# Antibody design against a bacterial YcaO domain-containing protein

The binder, an antibody Fv, covers a surface of this YcaO protein made up of loops, a short strand and parts of helices, where exposed hydrophobic side chains lie among charged ones. Every structure and every effect on binding described here is computed, not measured.

Target sequence: MPIEVASKRRKVQRPGAVVVDVTSRGPDPWVRFSPFYPHGDIPVPLSPGVTSASVEGLWQALKVFEGADVDRSKLAVTSMKGLKRTVRRFGPVRGHRAGLAGERLLGYLSARREIYLPAYRWVLENRLQAEVAQLRELTRSEDVVLLDYTTNGDVQDLSTPLSHAALIAEHLRRPSEN

Starting design: VH: EVQLVQSGAEVKKPGASVKVSCKASGYLTGKNEAYWVRQAPGQGLEWIGEIVPAIDLYNFNEKFKSRATLTVDTSTSTAYLELSSLRSEDTAVYYCARGSYFEYWGQGTLVTVSS VL: DIQMTQSPSSLSASVGDRVTITCKASQNIGIVLAWFQQKPGKAPKGLIRSATTLFSGVPSRFSGSGSGTDFTLTISSLQPEDFATYYCQQGYDTNPTFGQGTKVEIK

This is the structural model for those sequences.
Amino acid sequence: MPIEVASKRRKVQRPGAVVVDVTSRGPDPWVRFSPFYPHGDIPVPLSPGVTSASVEGLWQALKVFEGADVDRSKLAVTSMKGLKRTVRRFGPVRGHRAGLAGERLLGYLSARREIYLPAYRWVLENRLQAEVAQLRELTRSEDVVLLDYTTNGDVQDLSTPLSHAALIAEHLRRPSEN
Amino acid sequence: EVQLVQSGAEVKKPGASVKVSCKASGYLTGKNEAYWVRQAPGQGLEWIGEIVPAIDLYNFNEKFKSRATLTVDTSTSTAYLELSSLRSEDTAVYYCARGSYFEYWGQGTLVTVSS
Amino acid sequence: DIQMTQSPSSLSASVGDRVTITCKASQNIGIVLAWFQQKPGKAPKGLIRSATTLFSGVPSRFSGSGSGTDFTLTISSLQPEDFATYYCQQGYDTNPTFGQGTKVEIK
């Protein structure tokens, strides 16, 4: 299954490939793959009974800075803008809380494993079934290139943000239940 | 091949500062994270702190937080640890690690603090 | 702080022996545990990350197991070059900590 992840910051050099932009600036229906997309009712990992409009919303809500702890207001943001919290306001990032009411502060690898990956997988499985099926069908007859701002698919590589396009590609390698 | 080359040994008096460098080569030149660890003579490993610029992460062991500064010069792929107000108990070999989760280690920099 | 306790503190073994080193965390750390090897006068070298995954270039005689609080490093057939001190490390929280080390001596 020849699916590739490429950076949106450079020209795709794959003649004949179907280019699918899965960023927040991509077209329908592919924009729905963005972690910023407000699917609604996304379970917040390690926070029973709490939901978020978007994956980015719960990620930002749980992020802890030198000058600011969790920010629950990010759970309700339905715009794909205004989600990010900045170091200019709050200082360096310290980590992520293990739940909105939790005491433990997760390291970056643990936060990927216990927050980001579970939340994004849930969206793939519960909000994007049709779009995942469309991508599977495309890969049967086409070379598909997914565009993202990062290409990092290595959960252990903490030097760059994890690519959600790489997570889509990994999900497509799993057998469909139907 | 990947290499991490640290600056040479230092001898310092109590109250001084030291700045240890850690230059990456090979595929690590585009990766700007650094993890810092020290080892006092005959002792185990002690984490000092970490810097991951791409995600704005900058953490210290509380023991060092008031005295340590971590920076990265992206143009030279060089990470720096600066430790101020040195004491004799700061005598140790200082290591940098870079890559996927402490994957590659520098050769170490002996810092000796004595009067 | 999450404390990491290794057992034993030291051991002696012959070439070809199976060696087992354990590491216990004071709290659940999932699988965010690494193993390092350090020879005298040298920098540490990564052996295993995420409890079970070998770093590139590490011989297959090394393996790791465990999750939660109890972890094991195994050397299936000890070689002369495996004389070293071995450290476990948790990276689960924002203050990574190392075990006190296990010195492996070759008889």

HC and LC mark the binder's heavy and light chains, and residues without a prefix belong to the target. Numbering runs sequentially along each chain and follows no antibody scheme. Each candidate is built on, and compared with, the best design so far, called the parent.

## The Asp154–Pro161 loop and nearby sites

HC Tyr35→Trp makes the modelled interaction weaker. The tyrosine grazes Leu158, while the larger indole finds no steady partner. LC Arg49 gains a hydrogen bond to Gln156, but HC Ser100 loses its own to Asp154, suggesting that the bulk unsettles neighbouring residues.

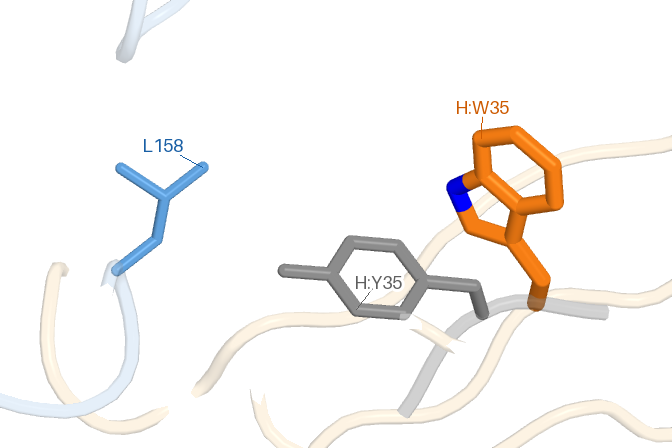
HC Tyr35→Trp beside Leu158, with the old side chain gray, the new one orange and target residues blue. The close-ups each come from a single predicted structure, whose polar contacts are dashed; the text goes by what most predictions agree on, which may be fewer bonds.

With HC Ser100→Gly and LC Ile31→Ser, Gly91→Thr and Tyr92→Pro, computed binding drops sharply. The model cannot place this candidate reliably. In the parent, LC Tyr92 lies against Arg104, Leu106, Ser110 and Glu114, and its backbone bonds to Gly107. Proline lacks both the aromatic ring and the backbone NH, making it a plausible but unproven cause.

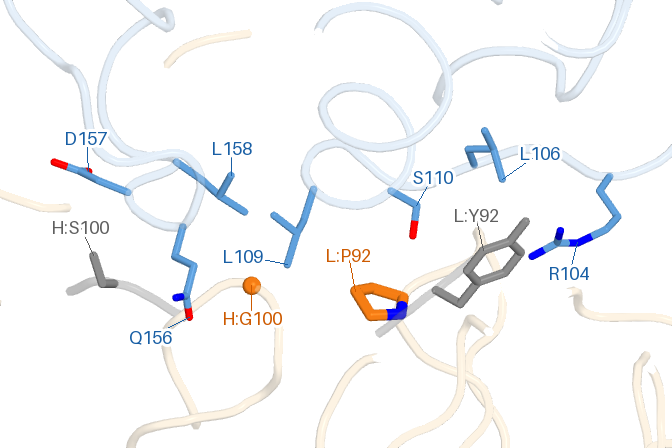
LC Tyr92→Pro and HC Ser100→Gly, with Arg104, Leu106, Ser110, Gln156 and Asp157.

HC Lys31→Tyr, Val52→Leu and Asp56→Met give a much poorer predicted binder. Its position on the target is uncertain. The original residues supply a salt bridge to Asp157 and contacts with Ser159 and Val87, respectively, and tyrosine has no positive charge to sustain that bridge.

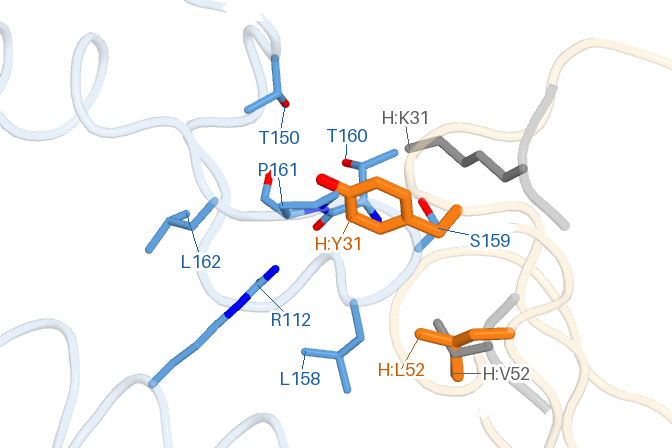
HC Lys31→Tyr and Val52→Leu overlaid on the parent's pose, near Leu158, Ser159, Thr160 and Pro161.

## The Pro92–Arg94 segment and the Asp157 contact

A candidate with HC Leu57→Phe, Tyr58→Trp and Asn59→Asp plus LC Asp93→Glu is far less likely to bind, by the model. No dependable complex emerges. The original HC residues line Pro92, Val93 and Arg94, with HC Asn59 hydrogen-bonding to Arg94, backbone included. Larger rings may crowd this segment, and aspartate lacks the amide's hydrogen-bond donor.

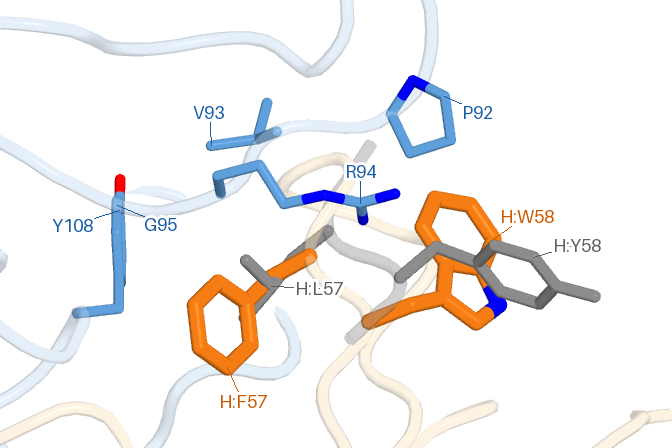
HC Leu57→Phe and Tyr58→Trp beside Pro92, Val93, Arg94 and Tyr108.

Combining HC Glu33→Pro, Asn59→Asp and Tyr101→Asp with LC Asp93→Asn sends computed binding far down. The binding geometry is unresolved. The HC Asn59 amide is again removed, and a new carboxylate replaces a tyrosine that brushes Gln156, on an already acidic loop. Either could contribute.

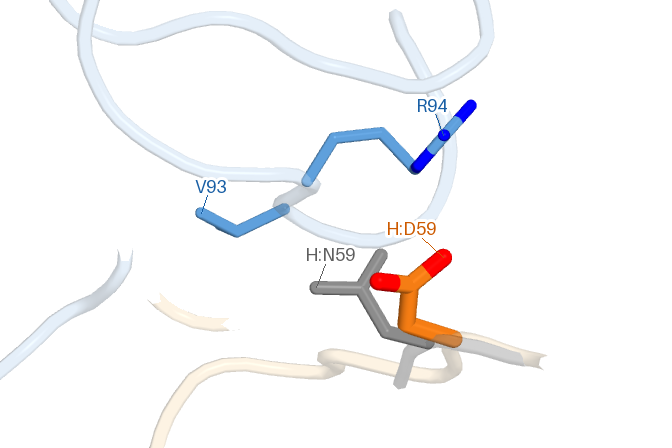
HC Asn59→Asp overlaid on the parent's pose, next to Val93 and Arg94.

HC Lys31→Met alone makes the modelled interaction much weaker. The model no longer settles on a placement. Methionine resembles lysine in length but is neutral, which points to the salt bridge with Asp157 as an important anchor.

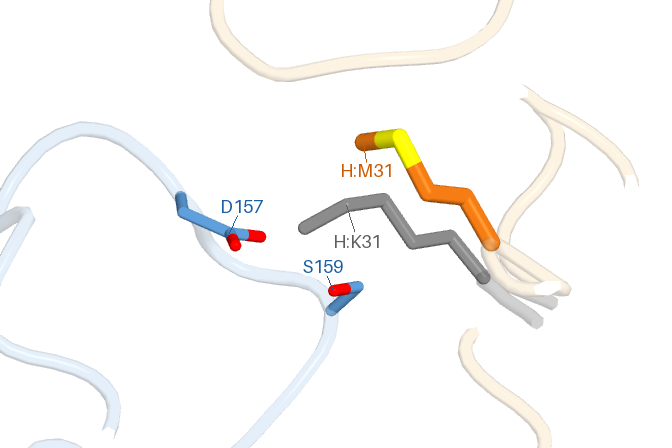
HC Lys31→Met overlaid on the parent's pose, with Asp157 and Ser159.

HC Glu33→Tyr and Asn59→Trp, together with LC Ile31→Glu and Asp93→Asn, yield a far poorer predicted binder. Without a trustworthy complex, only the old contacts are informative: HC Glu33 meets Ser159, HC Asn59 bonds to Arg94, and LC Ile31 rests on Arg113. Tryptophan probably cannot reproduce the small amide's bonds, although its effect is not isolated.

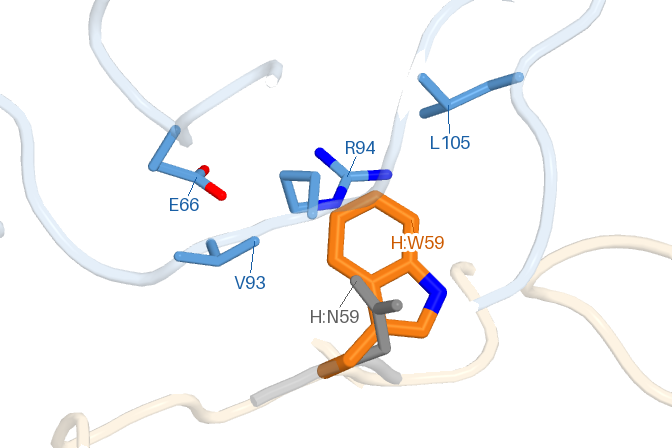
HC Asn59→Trp overlaid on the parent's pose, among Glu66, Val93, Arg94 and Leu105.

With HC Tyr58→Leu, the modelled interaction gets stronger. Leucine keeps the contact with Pro92 and adds a backbone-to-backbone hydrogen bond with Val93. Removing the ring may let the binder's main chain settle closer to the target strand. This candidate becomes the parent.

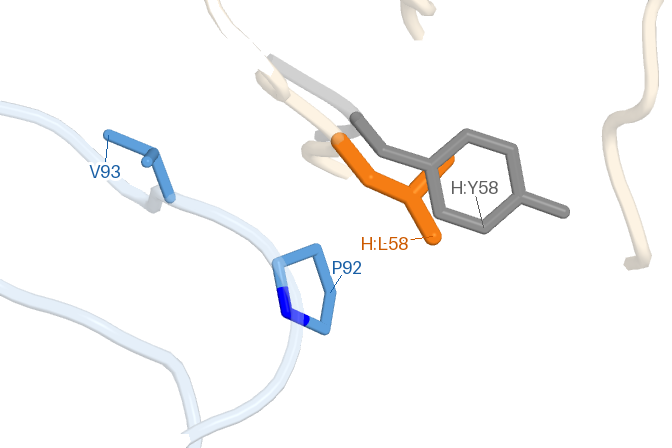
HC Tyr58→Leu against Pro92 and Val93.

## The Arg104–Glu114 loop and helix, and the flanking loops

LC Val32→Tyr lowers computed binding. Valine touches Leu109, and tyrosine extends this to Ser110, Arg113 and Glu114, hydrogen-bonding to the glutamate. However, LC Tyr92 loses its bond to Glu114, LC Arg49 its salt bridge to Asp154, and HC Leu57 its contact with Arg94. These losses may outweigh the local gain in this parent.

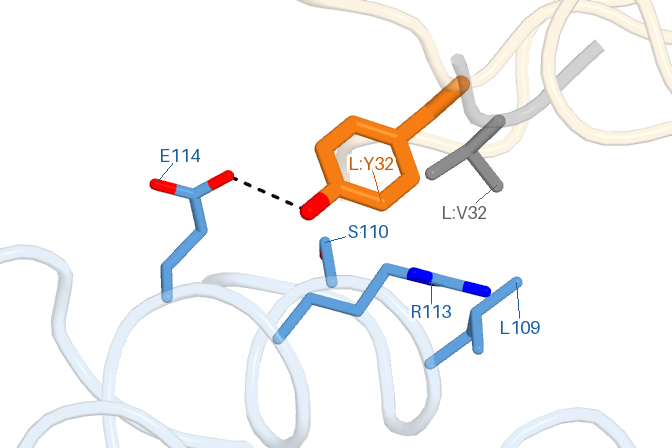
LC Val32→Tyr along Leu109, Ser110, Arg113 and Glu114.

HC Leu58→Arg and Ser100→Asp with LC Arg49→Ser leave the design much less likely to bind, by the model. HC Arg58 preserves the leucine's contacts. HC Asp100, though, gives up a hydrogen bond to the Gln156 backbone and sits close to Asp154 and Asp157, while LC Ser49 cannot form the salt bridge to Asp154. Charge repulsion is a likely explanation.

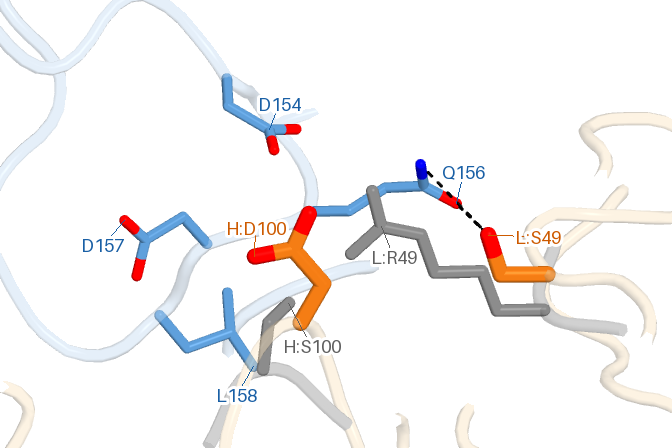
HC Ser100→Asp and LC Arg49→Ser near Asp154, Gln156, Asp157 and Leu158.

HC Val52→Ile, HC Asp56→Gly and LC Thr94→Ala together make a better predicted binder. The longer isoleucine turns a glancing contact with Leu158 into a firm one. Glycine gives up Val87 but keeps the backbone bond to Val93, and alanine retains both the contact and the backbone bond with Leu105. LC Asn28 gains a backbone bond to Arg104, while the HC Leu57–Arg94 and LC Arg49–Asp154 contacts go. Better hydrophobic fit may help, but no edit can be credited alone, and all are carried forward.

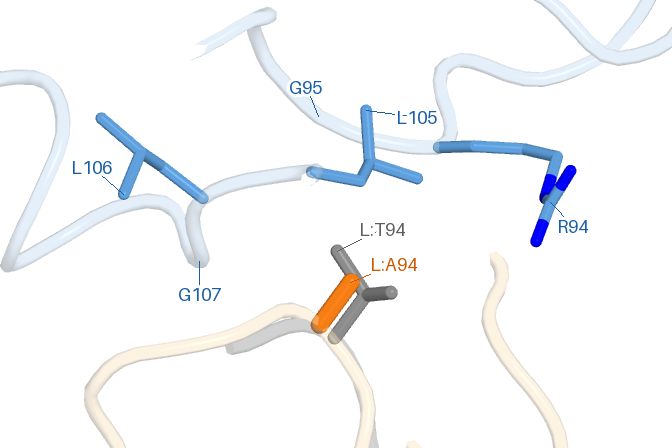
LC Thr94→Ala with Arg94, Leu105, Leu106 and Gly107.

Computed binding goes down with HC Glu33→Pro, Ala54→Val and Tyr101→Lys plus LC Tyr92→Leu. The new HC residues pick up contacts with Leu158, the Ser159–Pro161 stretch and Leu109, respectively. LC Leu92 keeps the backbone bonds but no longer reaches Glu114, HC Lys31 loses its bridge to Asp157, and LC Arg49 ends up near the like-charged Arg113. The added nonpolar contact seems too little to repay these costs.

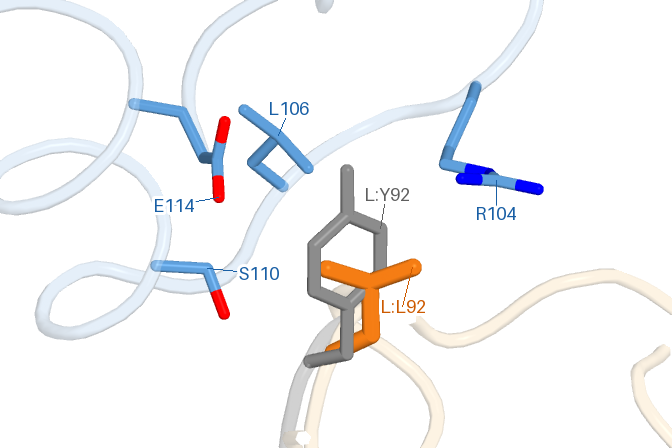
LC Tyr92→Leu among Arg104, Leu106, Ser110 and Glu114.

HC Glu33→Asp, Tyr35→His and Ile55→Glu with LC Gly91→Phe leave the modelled interaction about the same. HC Glu55 stays against Tyr108 and adds a salt bridge to Lys63, HC Asp33 still meets Ser159, and the other new side chains make little or no contact. Gln156 loses LC contacts and gains an HC bond, so the changes may cancel. The parent is kept.

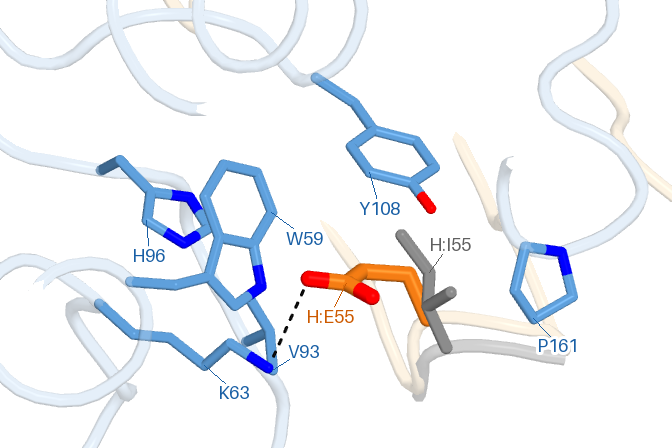
HC Ile55→Glu near Lys63, Val93, Tyr108 and Pro161.

The candidate carrying HC Ser100→Ala and LC Gly30→Arg, Val32→Tyr and Gly91→Val is more likely to bind, by the model. LC Arg30 forms a salt bridge to Glu114 where glycine made no steady contact. LC Tyr32 leaves Leu109 for Ser110, Arg113 and a hydrogen bond to Glu114, while HC Tyr101 takes up Leu109. HC Ala100 adds a nonpolar contact with Leu158, and LC Val91 only skims Ser110. Since LC Val32→Tyr alone lowers computed binding in an earlier parent, its value appears to depend on context. The whole set enters the new parent.

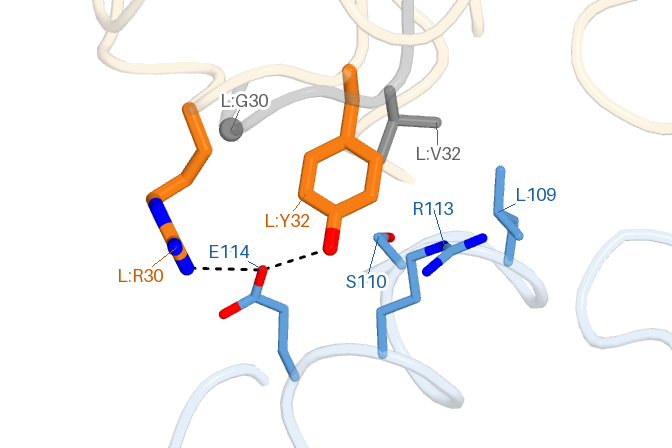
LC Val32→Tyr and Gly30→Arg facing Leu109, Ser110, Arg113 and Glu114.

After HC Gly30→Lys, Ile55→Ala and Tyr101→Phe and LC Tyr32→Asp, computed binding is essentially unchanged. LC Asp32 trades the ring's contacts for a salt bridge to Arg113, perhaps an even exchange. HC Phe101 holds Leu109 and Gln156 without a hydroxyl, HC Ala55 keeps Tyr108 but loses Pro161, and HC Lys30 just reaches Ser159. The parent stays.

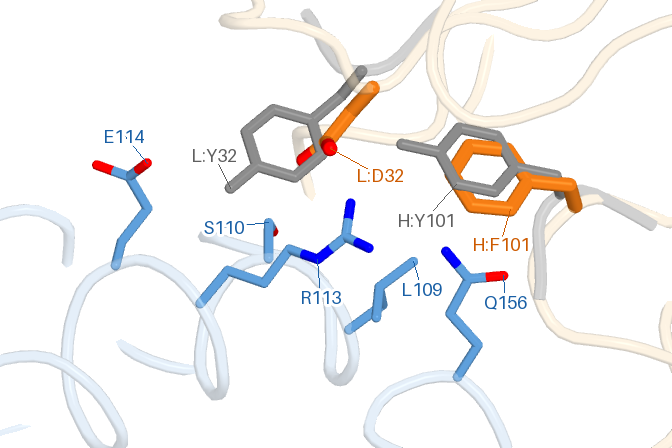
LC Tyr32→Asp and HC Tyr101→Phe, with Leu109, Arg113, Glu114 and Gln156.

## The Arg104 loop and the Val93 strand

HC Leu57→Asp and Leu58→Val with LC Asn28→Ser and Tyr92→Ala produce a much poorer predicted binder. The model finds no convincing arrangement. Aspartate replaces a hydrophobic partner of Val93, valine shortens the side chain on Pro92, and alanine removes the ring covering Arg104 and Leu106. Lost packing at several sites is a reasonable explanation.

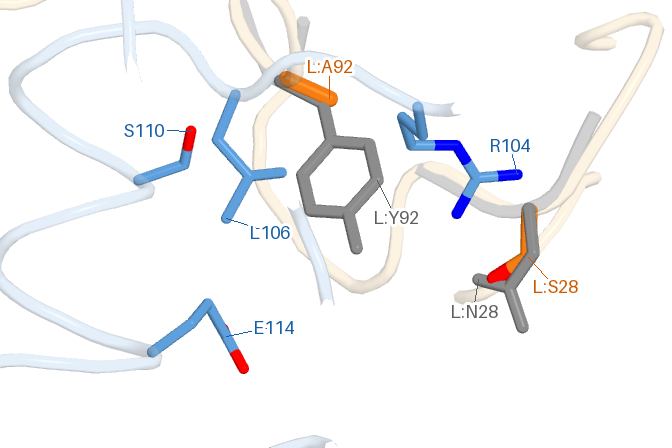
LC Tyr92→Ala and Asn28→Ser overlaid on the parent's pose, with Arg104, Leu106, Ser110 and Glu114.

With HC Gly56→Lys, Leu57→Phe and Tyr101→Arg and LC Val91→Thr, the modelled interaction gets far weaker. Lysine reaches Val87, phenylalanine spreads onto Arg94 and Tyr108, and LC Asp93 gains a salt bridge to Arg104. Yet HC Asn59 loses its bond to the Arg94 backbone, HC Arg101 leaves Leu109 and Gln156 for Leu158, and HC Ala100 and Ile55 lose Leu158 and Pro161. The bulkier residues may displace the HC loops, though the contacts do not fully explain so large a drop.

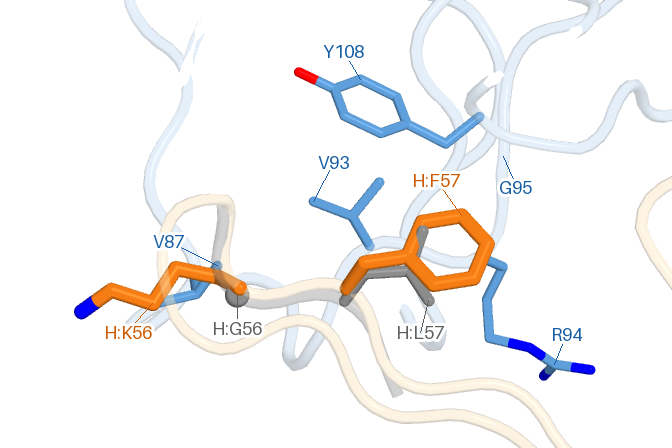
HC Leu57→Phe and Gly56→Lys beside Val87, Val93, Arg94 and Tyr108.

## The interface as a whole

The best design carries HC Val52→Ile, Asp56→Gly, Tyr58→Leu and Ser100→Ala, with LC Gly30→Arg, Val32→Tyr, Gly91→Val and Thr94→Ala. It is a far better predicted binder than the starting design, and the model is confident of its interface.

Final design: VH: EVQLVQSGAEVKKPGASVKVSCKASGYLTGKNEAYWVRQAPGQGLEWIGEIIPAIGLLNFNEKFKSRATLTVDTSTSTAYLELSSLRSEDTAVYYCARGAYFEYWGQGTLVTVSS VL: DIQMTQSPSSLSASVGDRVTITCKASQNIRIYLAWFQQKPGKAPKGLIRSATTLFSGVPSRFSGSGSGTDFTLTISSLQPEDFATYYCQQVYDANPTFGQGTKVEIK

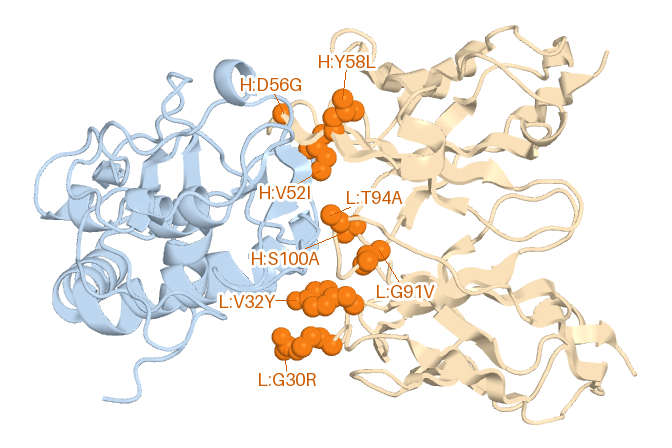
The whole final complex, target pale blue and binder pale orange, with side chains that differ from the start shown as orange spheres.

On the acidic loop, the predictions favor a positive charge at HC 31 facing Asp157 and modest nonpolar side chains at HC 52 and 100 against Leu158. An aromatic ring at HC 101 spans Leu109 and Gln156. Along Pro92–Arg94, they favor backbone pairing through HC Gly56 and Leu58, leucine at HC 57, and the HC Asn59 amide.

On the Arg104–Glu114 side, they favor LC Tyr92 over Arg104 and Leu106, a small residue at LC 94 on Leu105, and LC Arg30 opposite Glu114. In that setting LC 32 accepts tyrosine or aspartate. Most of these preferences come from grouped edits and are correspondingly tentative.

The predictions argue against removing the HC Lys31 charge, adding acid beside Asp154 and Asp157, placing tryptophan at HC 35, crowding HC 57–59 with large rings, or replacing LC Tyr92. New contacts are most promising when they leave these anchors in place.